# Editing a minibinder against an archaeal DUF1273 protein

The starting design is a 94-residue, four-helix minibinder that rests against a largely helical surface of an archaeal DUF1273 domain-containing protein.

Target sequence: MGLTMCFTGHRNIVPLGHTGSPWPDQNSIVLNYHQIFVDTLTNILRELNDVSYYTFISGGALGTDQLAAKAVLNLKKEGRPAHLIIARPFPSQSSKWPAPSRQVLEILCNKADQVVDVSPDPYSPQKMQVRNEWMVDNSNTVMAVWGGAKKGGTWNCIQYAAAQGKVPMWLDPFTFNVSTVEGI

Starting design: MSEEEREEAEEILREVLRFKREFLRLFLDDDEDEIIDRELERIYEKIVEEGDDALREVKKRVEKYVESSEDDPEDGFLALMDILGDVFELFGLN

Predicted starting complex, target first:
């Protein structure tokens, strides 16, 4: 009997202006940042796993969702009792993505313990929020990777979670601090 | 397009593909590195084969990305990941 966490967060967790370097030199800074972020999130999830968080739900989208899925897979490679669910808004979530990106999602789904298609095809914008609400409804806690802007899908998911009595844990992508989202 | 301009645009394309490769590899195990390489090479070949207009479009979109000064989490490096898909859709290469 364990706890379940789902993730919500920005697609882009490194704003362009924060690298301090011009193109293309900024690219290696961005890549290194994402490796550090995955390592940091893995450490956070390991601590949560030690206190009975055994199930993790990711939305499968680029950015936060896939980084979080990778962090959970890192726990699985350590032999830990970590169960990964990928919740797709509809089965063809990646159909319009370039082929390399589609291959990566397919690999993540094959490594997941479960893939859930929350709505049927085809795409509609409402299905993204339906997926987010399903994840919150099926979780004890939400981890929000969030820069603080009160707009967009991440904020909408934070508000939904708070309305369900599930005030998110907040991972600040710039400081790597974890706290709670207060004042909702 | 001059030979010099074409070489510059091709180098920009290679840098975008290198970034895309290394970013996607974050999600792969070490023994899976090559899985995406064939598709990335296919992307390179299709854009170069389409010709100067497609190369020019890649360069234009990268330059626009570089000129972005907005410090908004929604405007970030993943725009760079989207450039090649947008070019594919524009030129019907999918």
């Amino acid at each position: 009997m364990g706890l379940t966490m789902c993730f919500t967060g920005h697609r882009n967790i490194v704003p362009l202006g924060h690298t301090g370097s011009p193109w293309p030199d900024q690219n290696s800074i961005v890549l290194n940042y994402h490796q550090i972020f995955v390592d940091t999130l893995t450490n956070i999830l390991r601590e949560l796993n030690d206190v009975s968080y055994y199930t993790f739900i990711s939305g499968g989208a680029l950015g936060t969702d896939q980084l979080a899925a990778k962090a959970v897979l890192n726990l699985k490679k350590e032999g830990r009792p970590a169960h990964l669910i990928i919740a797709r808004p509809f089965p063809s979530q990646s159909s319009k993505w370039p082929a390399p990106s589609r291959q990566v999602l397919e690999i993540l789904c094959n490594k997941a313990d479960q893939v859930v298609d929350v709505s049927p095809d085809p795409y509609s914008p409402q299905k993204m929020q339906v997926r987010n609400e399903w994840m919150v409804d099926n979780s004890n806690t939400v981890m929000a990777v969030w820069g603080g802007a009160k707009k967009g899908g991440t904020w909408n998911c934070i508000q939904y979670a708070a309305a369900q009595g599930k005030v998110p844990m907040w991972l600040d992508p710039f400081t790597f601090n974890v706290s709670t989202v207060e004042g909702i | 397009m001059s030979e010099e301009e074409r070489e510059e645009a091709e180098e920009i394309l290679r840098e975008v593909l290198r970034f895309k490769r290394e970013f996607l590899r974050l999600f792969l195990d070490d023994d899976e590195d090559e899985i995406i390489d064939r598709e990335l090479e296919r992307i390179y070949e299709k854009i170069v084969e389409e010709g100067d207009d497609a190369l020019r479009e890649v360069k234009k979109r990268v330059e626009k990305y570089v000129e972005s000064s907005e410090d908004d989490p929604e405007d970030g490096f993943l725009a760079l990941m989207d450039i090649l898909g947008d070019v594919f859709e524009l030129f019907g290469l999918n």

Helix 1 lays F19, F23, L26 and F27 across target residues including L31, H34, L67 and V104. In the following loop, D29 and E32 form salt bridges with target lysines. Helix 2 meets target P100, helix 3 covers target W23, and helix 4 reaches target R11 and N12.

All structures and binding effects here come from computation rather than experiment. Each mutant is compared with the parent sequence, the best design up to that point.

## 1. L26D/Y65H/D72Y/D75M

This mutant is expected to reduce affinity sharply. L26 lay against target H34 and Q35, whereas D26 keeps only a backbone hydrogen bond to target K70. H65 gives up the tyrosine's contact with target W23, and the binder shifts. Lost packing at both sites is a plausible cause.

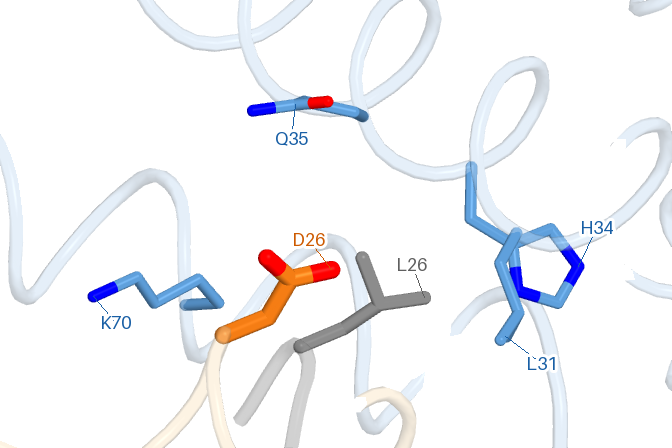
L26D near target L31, H34, Q35 and K70, with the old side chain gray, the new one orange and target residues blue. Here and below, any dashes link polar atoms that lie close in one sampled model; some don't hold up in repeat predictions, and the text doesn't count them.

## 2. L28F/E32D/D72V/L78I

A large drop in affinity is expected, and the binder cannot be placed reliably. In the parent, L28 fits against target V104 and I107, and E32 pairs with target K111. Phenylalanine may crowd the first site, while the shorter aspartate may fall short of the lysine.

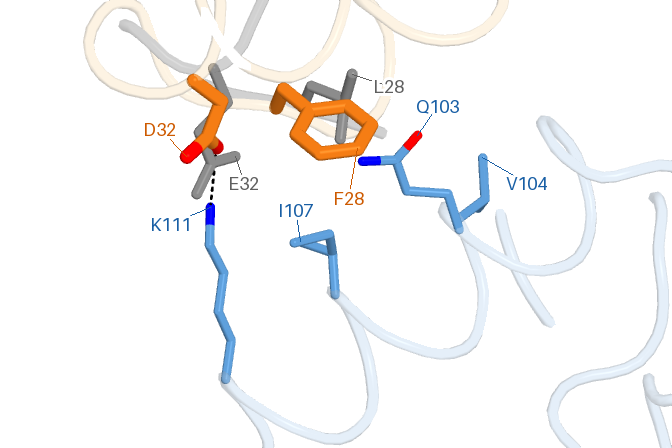
L28F and E32D beside target Q103, V104, I107 and K111.

## 3. L26M/D29Q/I35F

These edits are expected to reduce affinity greatly. No dependable complex emerges, but D29Q removes the charge that engaged target K70, K77 and K111, a likely cost. The other edits reshape side chains that touched target H34, Q35 and Q103.

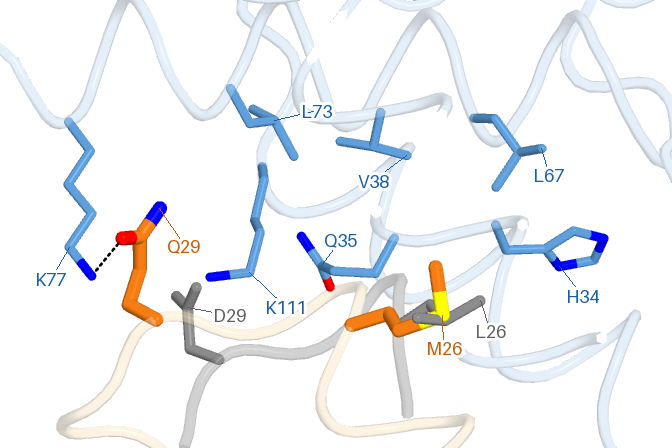
L26M and D29Q near target H34, Q35, K77 and K111.

## 4. V16Y/F19H/F27L/L28E

Expected affinity falls steeply, and the binding position becomes uncertain. F27 spanned target Q66, L67, V104 and L108, a space leucine may underfill. L28E also brings charge to a site that faced nonpolar target V104 and I107.

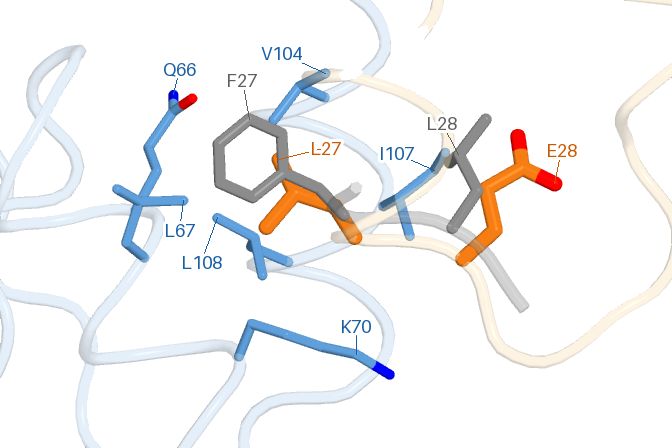
F27L and L28E among target Q66, L67, V104, I107 and L108.

## 5. F19Q/D75I/F77L/M81L

This combination is expected to enhance affinity and becomes the parent sequence. Q19 trades the phenylalanine's packing against target V30 and L31 for a hydrogen bond to target N27. L77 moves from target N12, V30 and H34 to N27 and L31. L81 gains contact with target P100, while I75 makes no lasting contact.

The binder shifts, bringing F23 onto target P100 and V104. The benefit may come from this reseating, and no single edit can be credited.

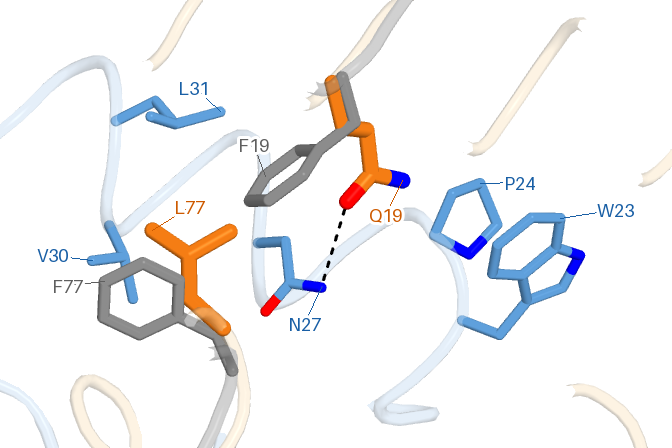
F19Q and F77L near target N27, V30 and L31, with the old binder superimposed on the new pose.

## 6. E22Q/L26Y/E74D/D82S

The mutant is expected to reduce affinity substantially and has no reliable placement. Tyrosine may be too bulky where L26 meets target H34, Q35 and V38. Serine may not reach the target A99 backbone, to which D82 hydrogen-bonds in this parent.

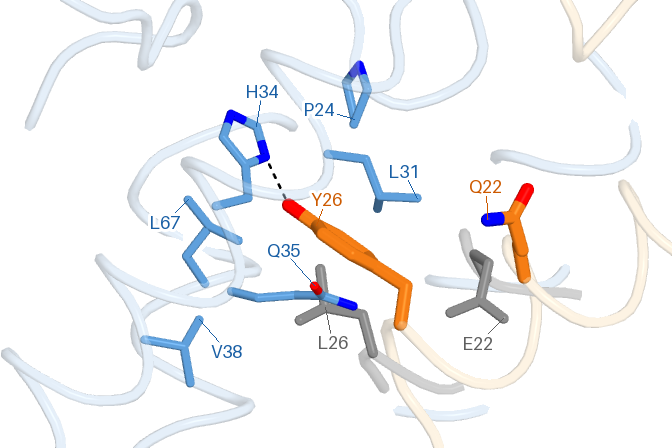
L26Y and E22Q beside target L31, H34, Q35 and V38.

## 7. V66Y/L77Y/D82F

Here the expectation is much weaker affinity. Y66 adds target P22 to its W23 contact, and Y77 leaves target N27 and L31 for V30 and H34. F82 loses the aspartate's hold on target P98, A99 and P100. With the binder shifted, the new aromatic contacts apparently fail to repay the losses.

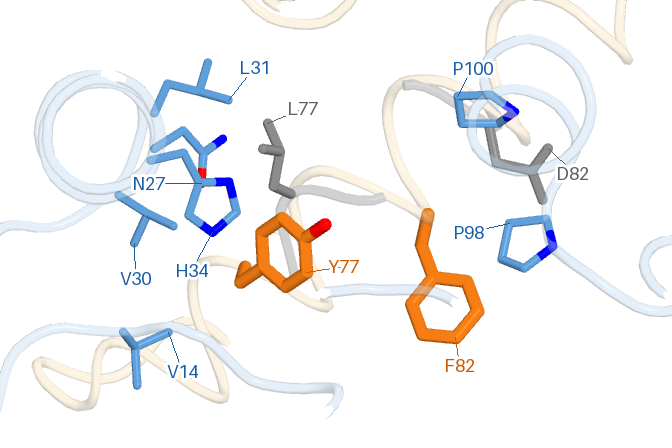
L77Y and D82F with target N27, V30, H34, P98 and P100.

## 8. F23M/D31T/E74K/L81I

A severe reduction in affinity is expected, with no trustworthy arrangement of the chains. F23 bridged target L31, P100 and V104, and D31 paired with target K77, so both an aromatic ring and a salt bridge go. E74K also reverses a charge near target H34, which may add to the harm.

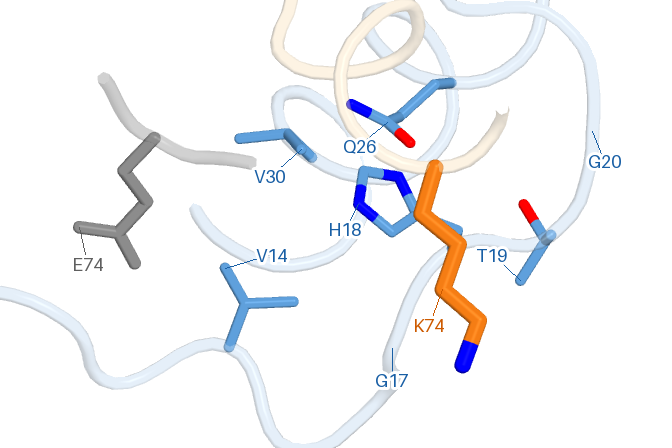
E74K with target V14, H18, Q26 and V30, the mutant superimposed on the parent's pose.

## 9. F23L/L26E/E74G

Together, these edits are expected to reduce affinity markedly. L23 keeps target L31 but loses P100 and V104. E26 only grazes target Q35 and K70, where leucine lay against H34, Q35 and V38. G74 replaces several contacts with one backbone hydrogen bond to target N12. Thinner packing at all three sites probably matters.

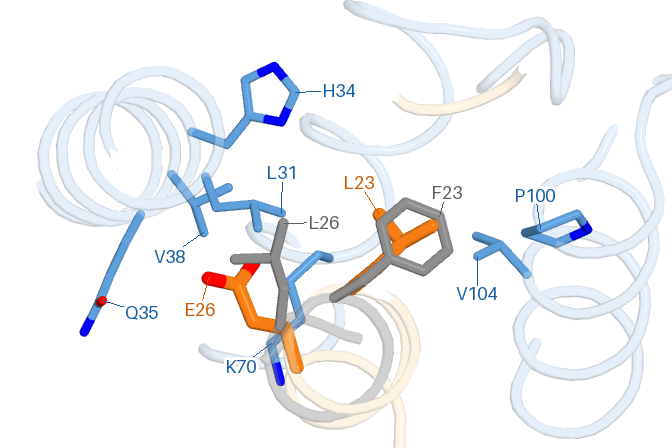
L26E and F23L near target L31, H34, Q35, P100 and V104.

## 10. E15R/K20E/E22N/L28H

Affinity is expected to suffer badly. R15 retains target W23 but loses P24, and H28 retains target I107 but loses the backbone hydrogen bond to K70. N22 gains a hydrogen bond to the target L31 backbone. The binder adopts a different pose, which these modest local changes do not readily explain.

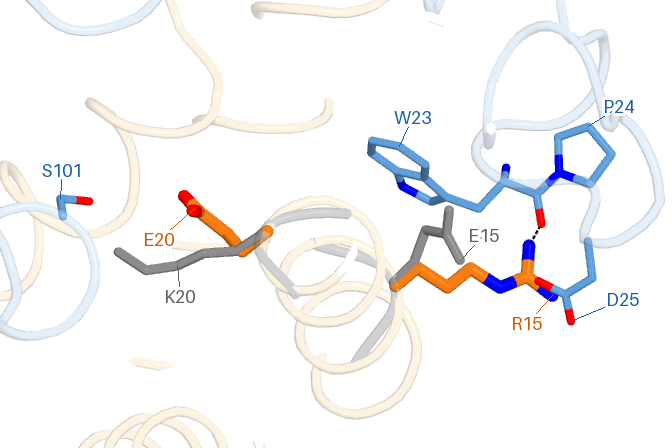
E15R and K20E near target W23, P24 and S101, with the old binder superimposed on the new pose.

## 11. E15R/F23A/L26M/E39H

This set is expected to reduce affinity considerably. R15 loses target W23 and P24. As the binder shifts, A23 ends up by target P24 and D25, away from L31, P100 and V104. M26 and H39 preserve much of their predecessors' contact, so removal of the F23 ring is a leading suspect.

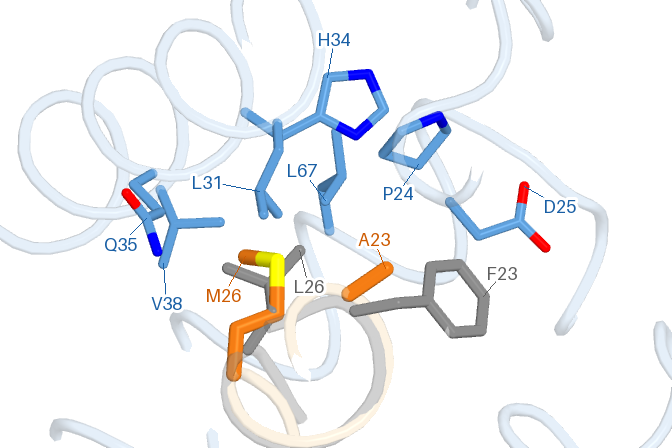
L26M and F23A with target P24, D25, L31, H34 and Q35.

## 12. F27L/D29Q/D31N/E74I

Much lower affinity is expected, and the model settles on no convincing complex. D29Q and D31N neutralize partners of target K70, K77 and K111, while F27L shrinks the side chain against target L67 and V104. Either loss could be responsible.

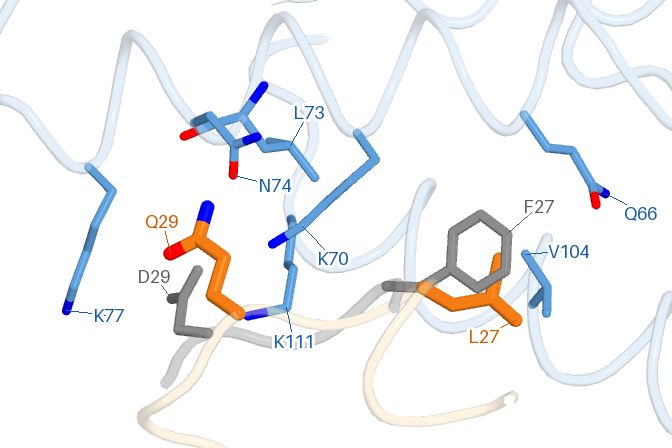
F27L and D29Q near target Q66, K70, K77, V104 and K111, the mutant superimposed on the parent's pose.

## 13. L28D/D29Y/P73L/D82F

These edits are expected to reduce affinity drastically, leaving the pose unresolved. The loop's charge moves from the position facing target lysines to the one facing nonpolar target I107, probably suiting neither. P73's contact with target V14 and D82's hydrogen bond to target A99 are also put at risk.

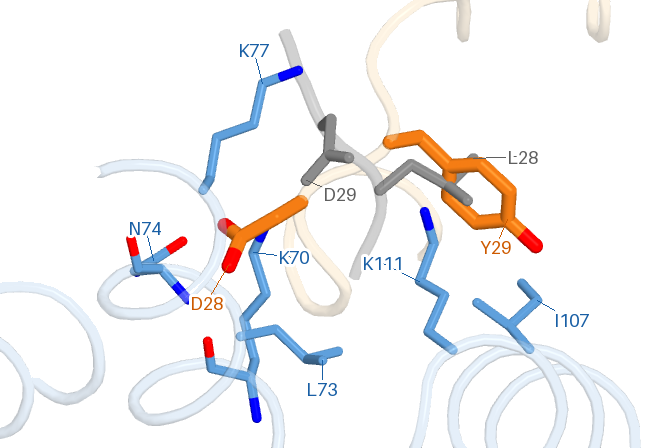
D29Y and L28D near target K70, K77, I107 and K111, the mutant superimposed on the parent's pose.

## 14. Q19M/K20I/E32F/D72M

The expected result is a major loss of affinity, with no credible placement. Nonpolar side chains replace those that hydrogen-bonded to target N27 (Q19) and N12 (D72) and paired with K111 (E32). Their combined removal may be too costly.

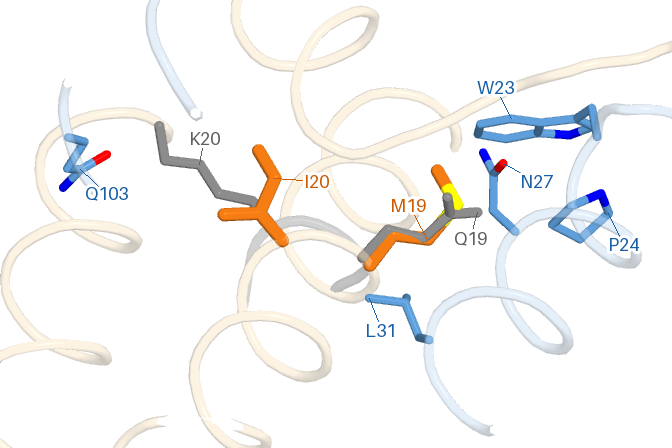
Q19M and K20I near target W23, N27, L31 and Q103, the mutant superimposed on the parent's pose.

## 15. E22Y/V66W/E74H

This mutant is expected to reduce affinity. Y22 gains packing against target L31 and N32, and W66 stays on target W23. H74 touches only target H34, dropping the glutamate's hydrogen bonds to it and to the I13 and V14 backbone. D72 also loses its hydrogen bond to target N12. Giving up this loop without replacement contacts may explain the decline.

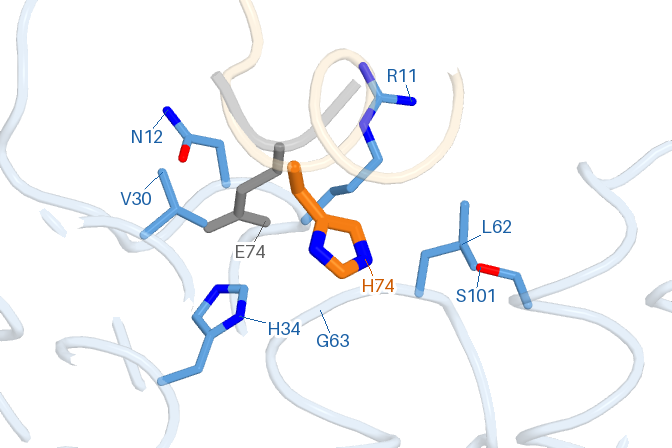
E74H with target R11, N12, H34 and L62.

## 16. E15R/L77P/L78F

A steep fall in affinity is expected. F78 leaves target P98 and P100 for N27, V30, L31 and H34, while P77 touches target V30 and forms a backbone hydrogen bond to N27. R15 loses target P24. Proline may distort helix 4, outweighing the phenylalanine's broad packing.

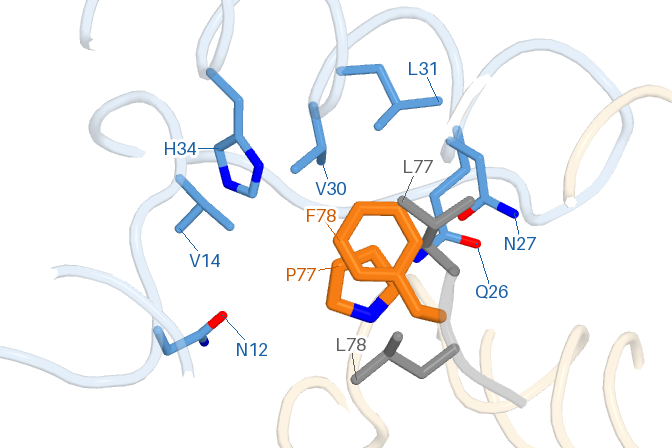
L77P and L78F beside target N27, V30, L31 and H34.

## 17. Q19L/D71E/E74L/L80N

Affinity is expected to stay about the same, so the parent sequence is kept. L19 exchanges a hydrogen bond to target N27 for packing against W23, N27 and L31. N80 makes the opposite trade, leaving target W23 to hydrogen-bond with N27. L74 finds target R11 and L62 and forms a backbone hydrogen bond to N12, suggesting that packing can replace the glutamate's polar network.

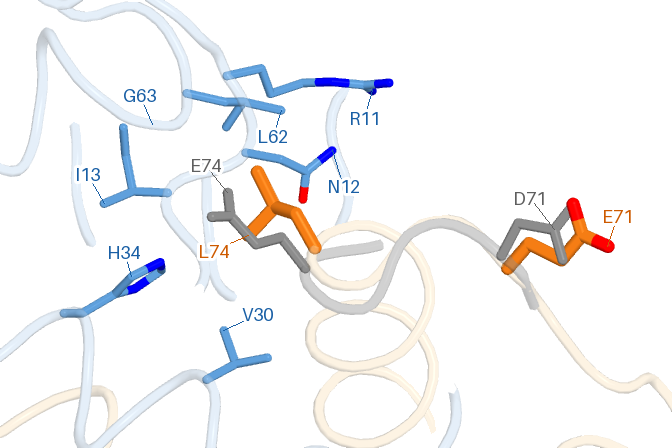
E74L and D71E with target R11, N12, H34 and L62.

## 18. E74L/L80I/G85Y

These edits are expected to enhance affinity and are carried forward. L74 again trades the glutamate's network for target R11, L62 and N12, and I80 keeps the contact with target W23. Where glycine made no steady contact, Y85 lies against target A99 and P100 and hydrogen-bonds to Q103, which E39 releases. Q19 adds a hydrogen bond to target W23. The tyrosine is a plausible contributor, though it is never tried alone.

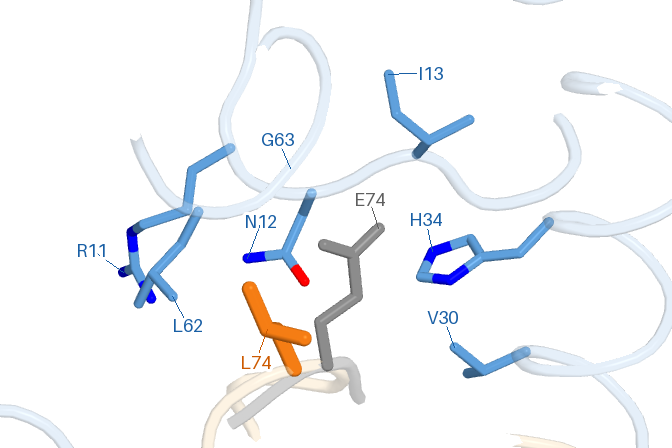
E74L with target R11, N12, H34 and L62.

## The resulting design

The best design carries F19Q/E74L/D75I/F77L/L80I/M81L/G85Y, from mutants 5 and 18. Its interface is confidently modelled, and its predicted affinity is far higher than that of the starting design.

Final sequence: MSEEEREEAEEILREVLRQKREFLRLFLDDDEDEIIDRELERIYEKIVEEGDDALREVKKRVEKYVESSEDDPLIGLLAILDILYDVFELFGLN

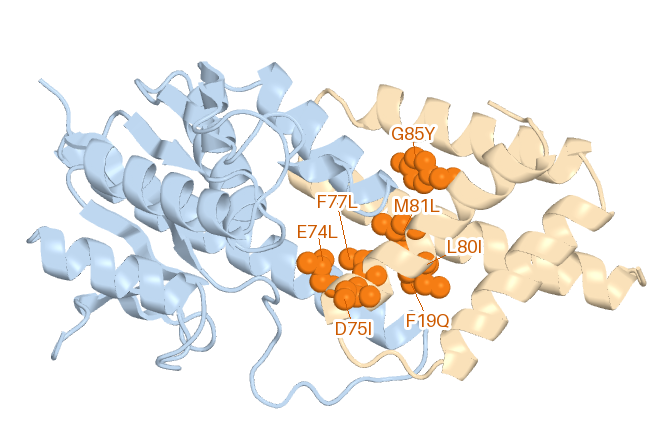
The final complex, with the target pale blue, the binder pale orange and side chains that differ from the start as orange spheres.

## What the predictions favor

Because edits always come in groups, these preferences are inferences. The predictions favor a nonpolar center: F23 across target L31, P100 and V104, F27 against target Q66, L67 and V104, L26 by target H34 and Q35, and L28 on target I107. Beside it, acidic D29, D31 and E32 suit target K77 and K111.

Along helix 4, they favor medium aliphatic side chains: L74 by target R11 and L62, L77 by target N27 and L31, I80 on target W23, and L78 and L81 on target P100. Hydrogen bonds complete the fit, from Q19 to target W23 and N27, D72 to target N12, D82 to the target A99 backbone and Y85 to target Q103.

The predictions argue against shrinking F23 or F27, putting charge at binder positions 26 or 28, neutralizing the acidic loop, replacing D82, or inserting proline within helix 4.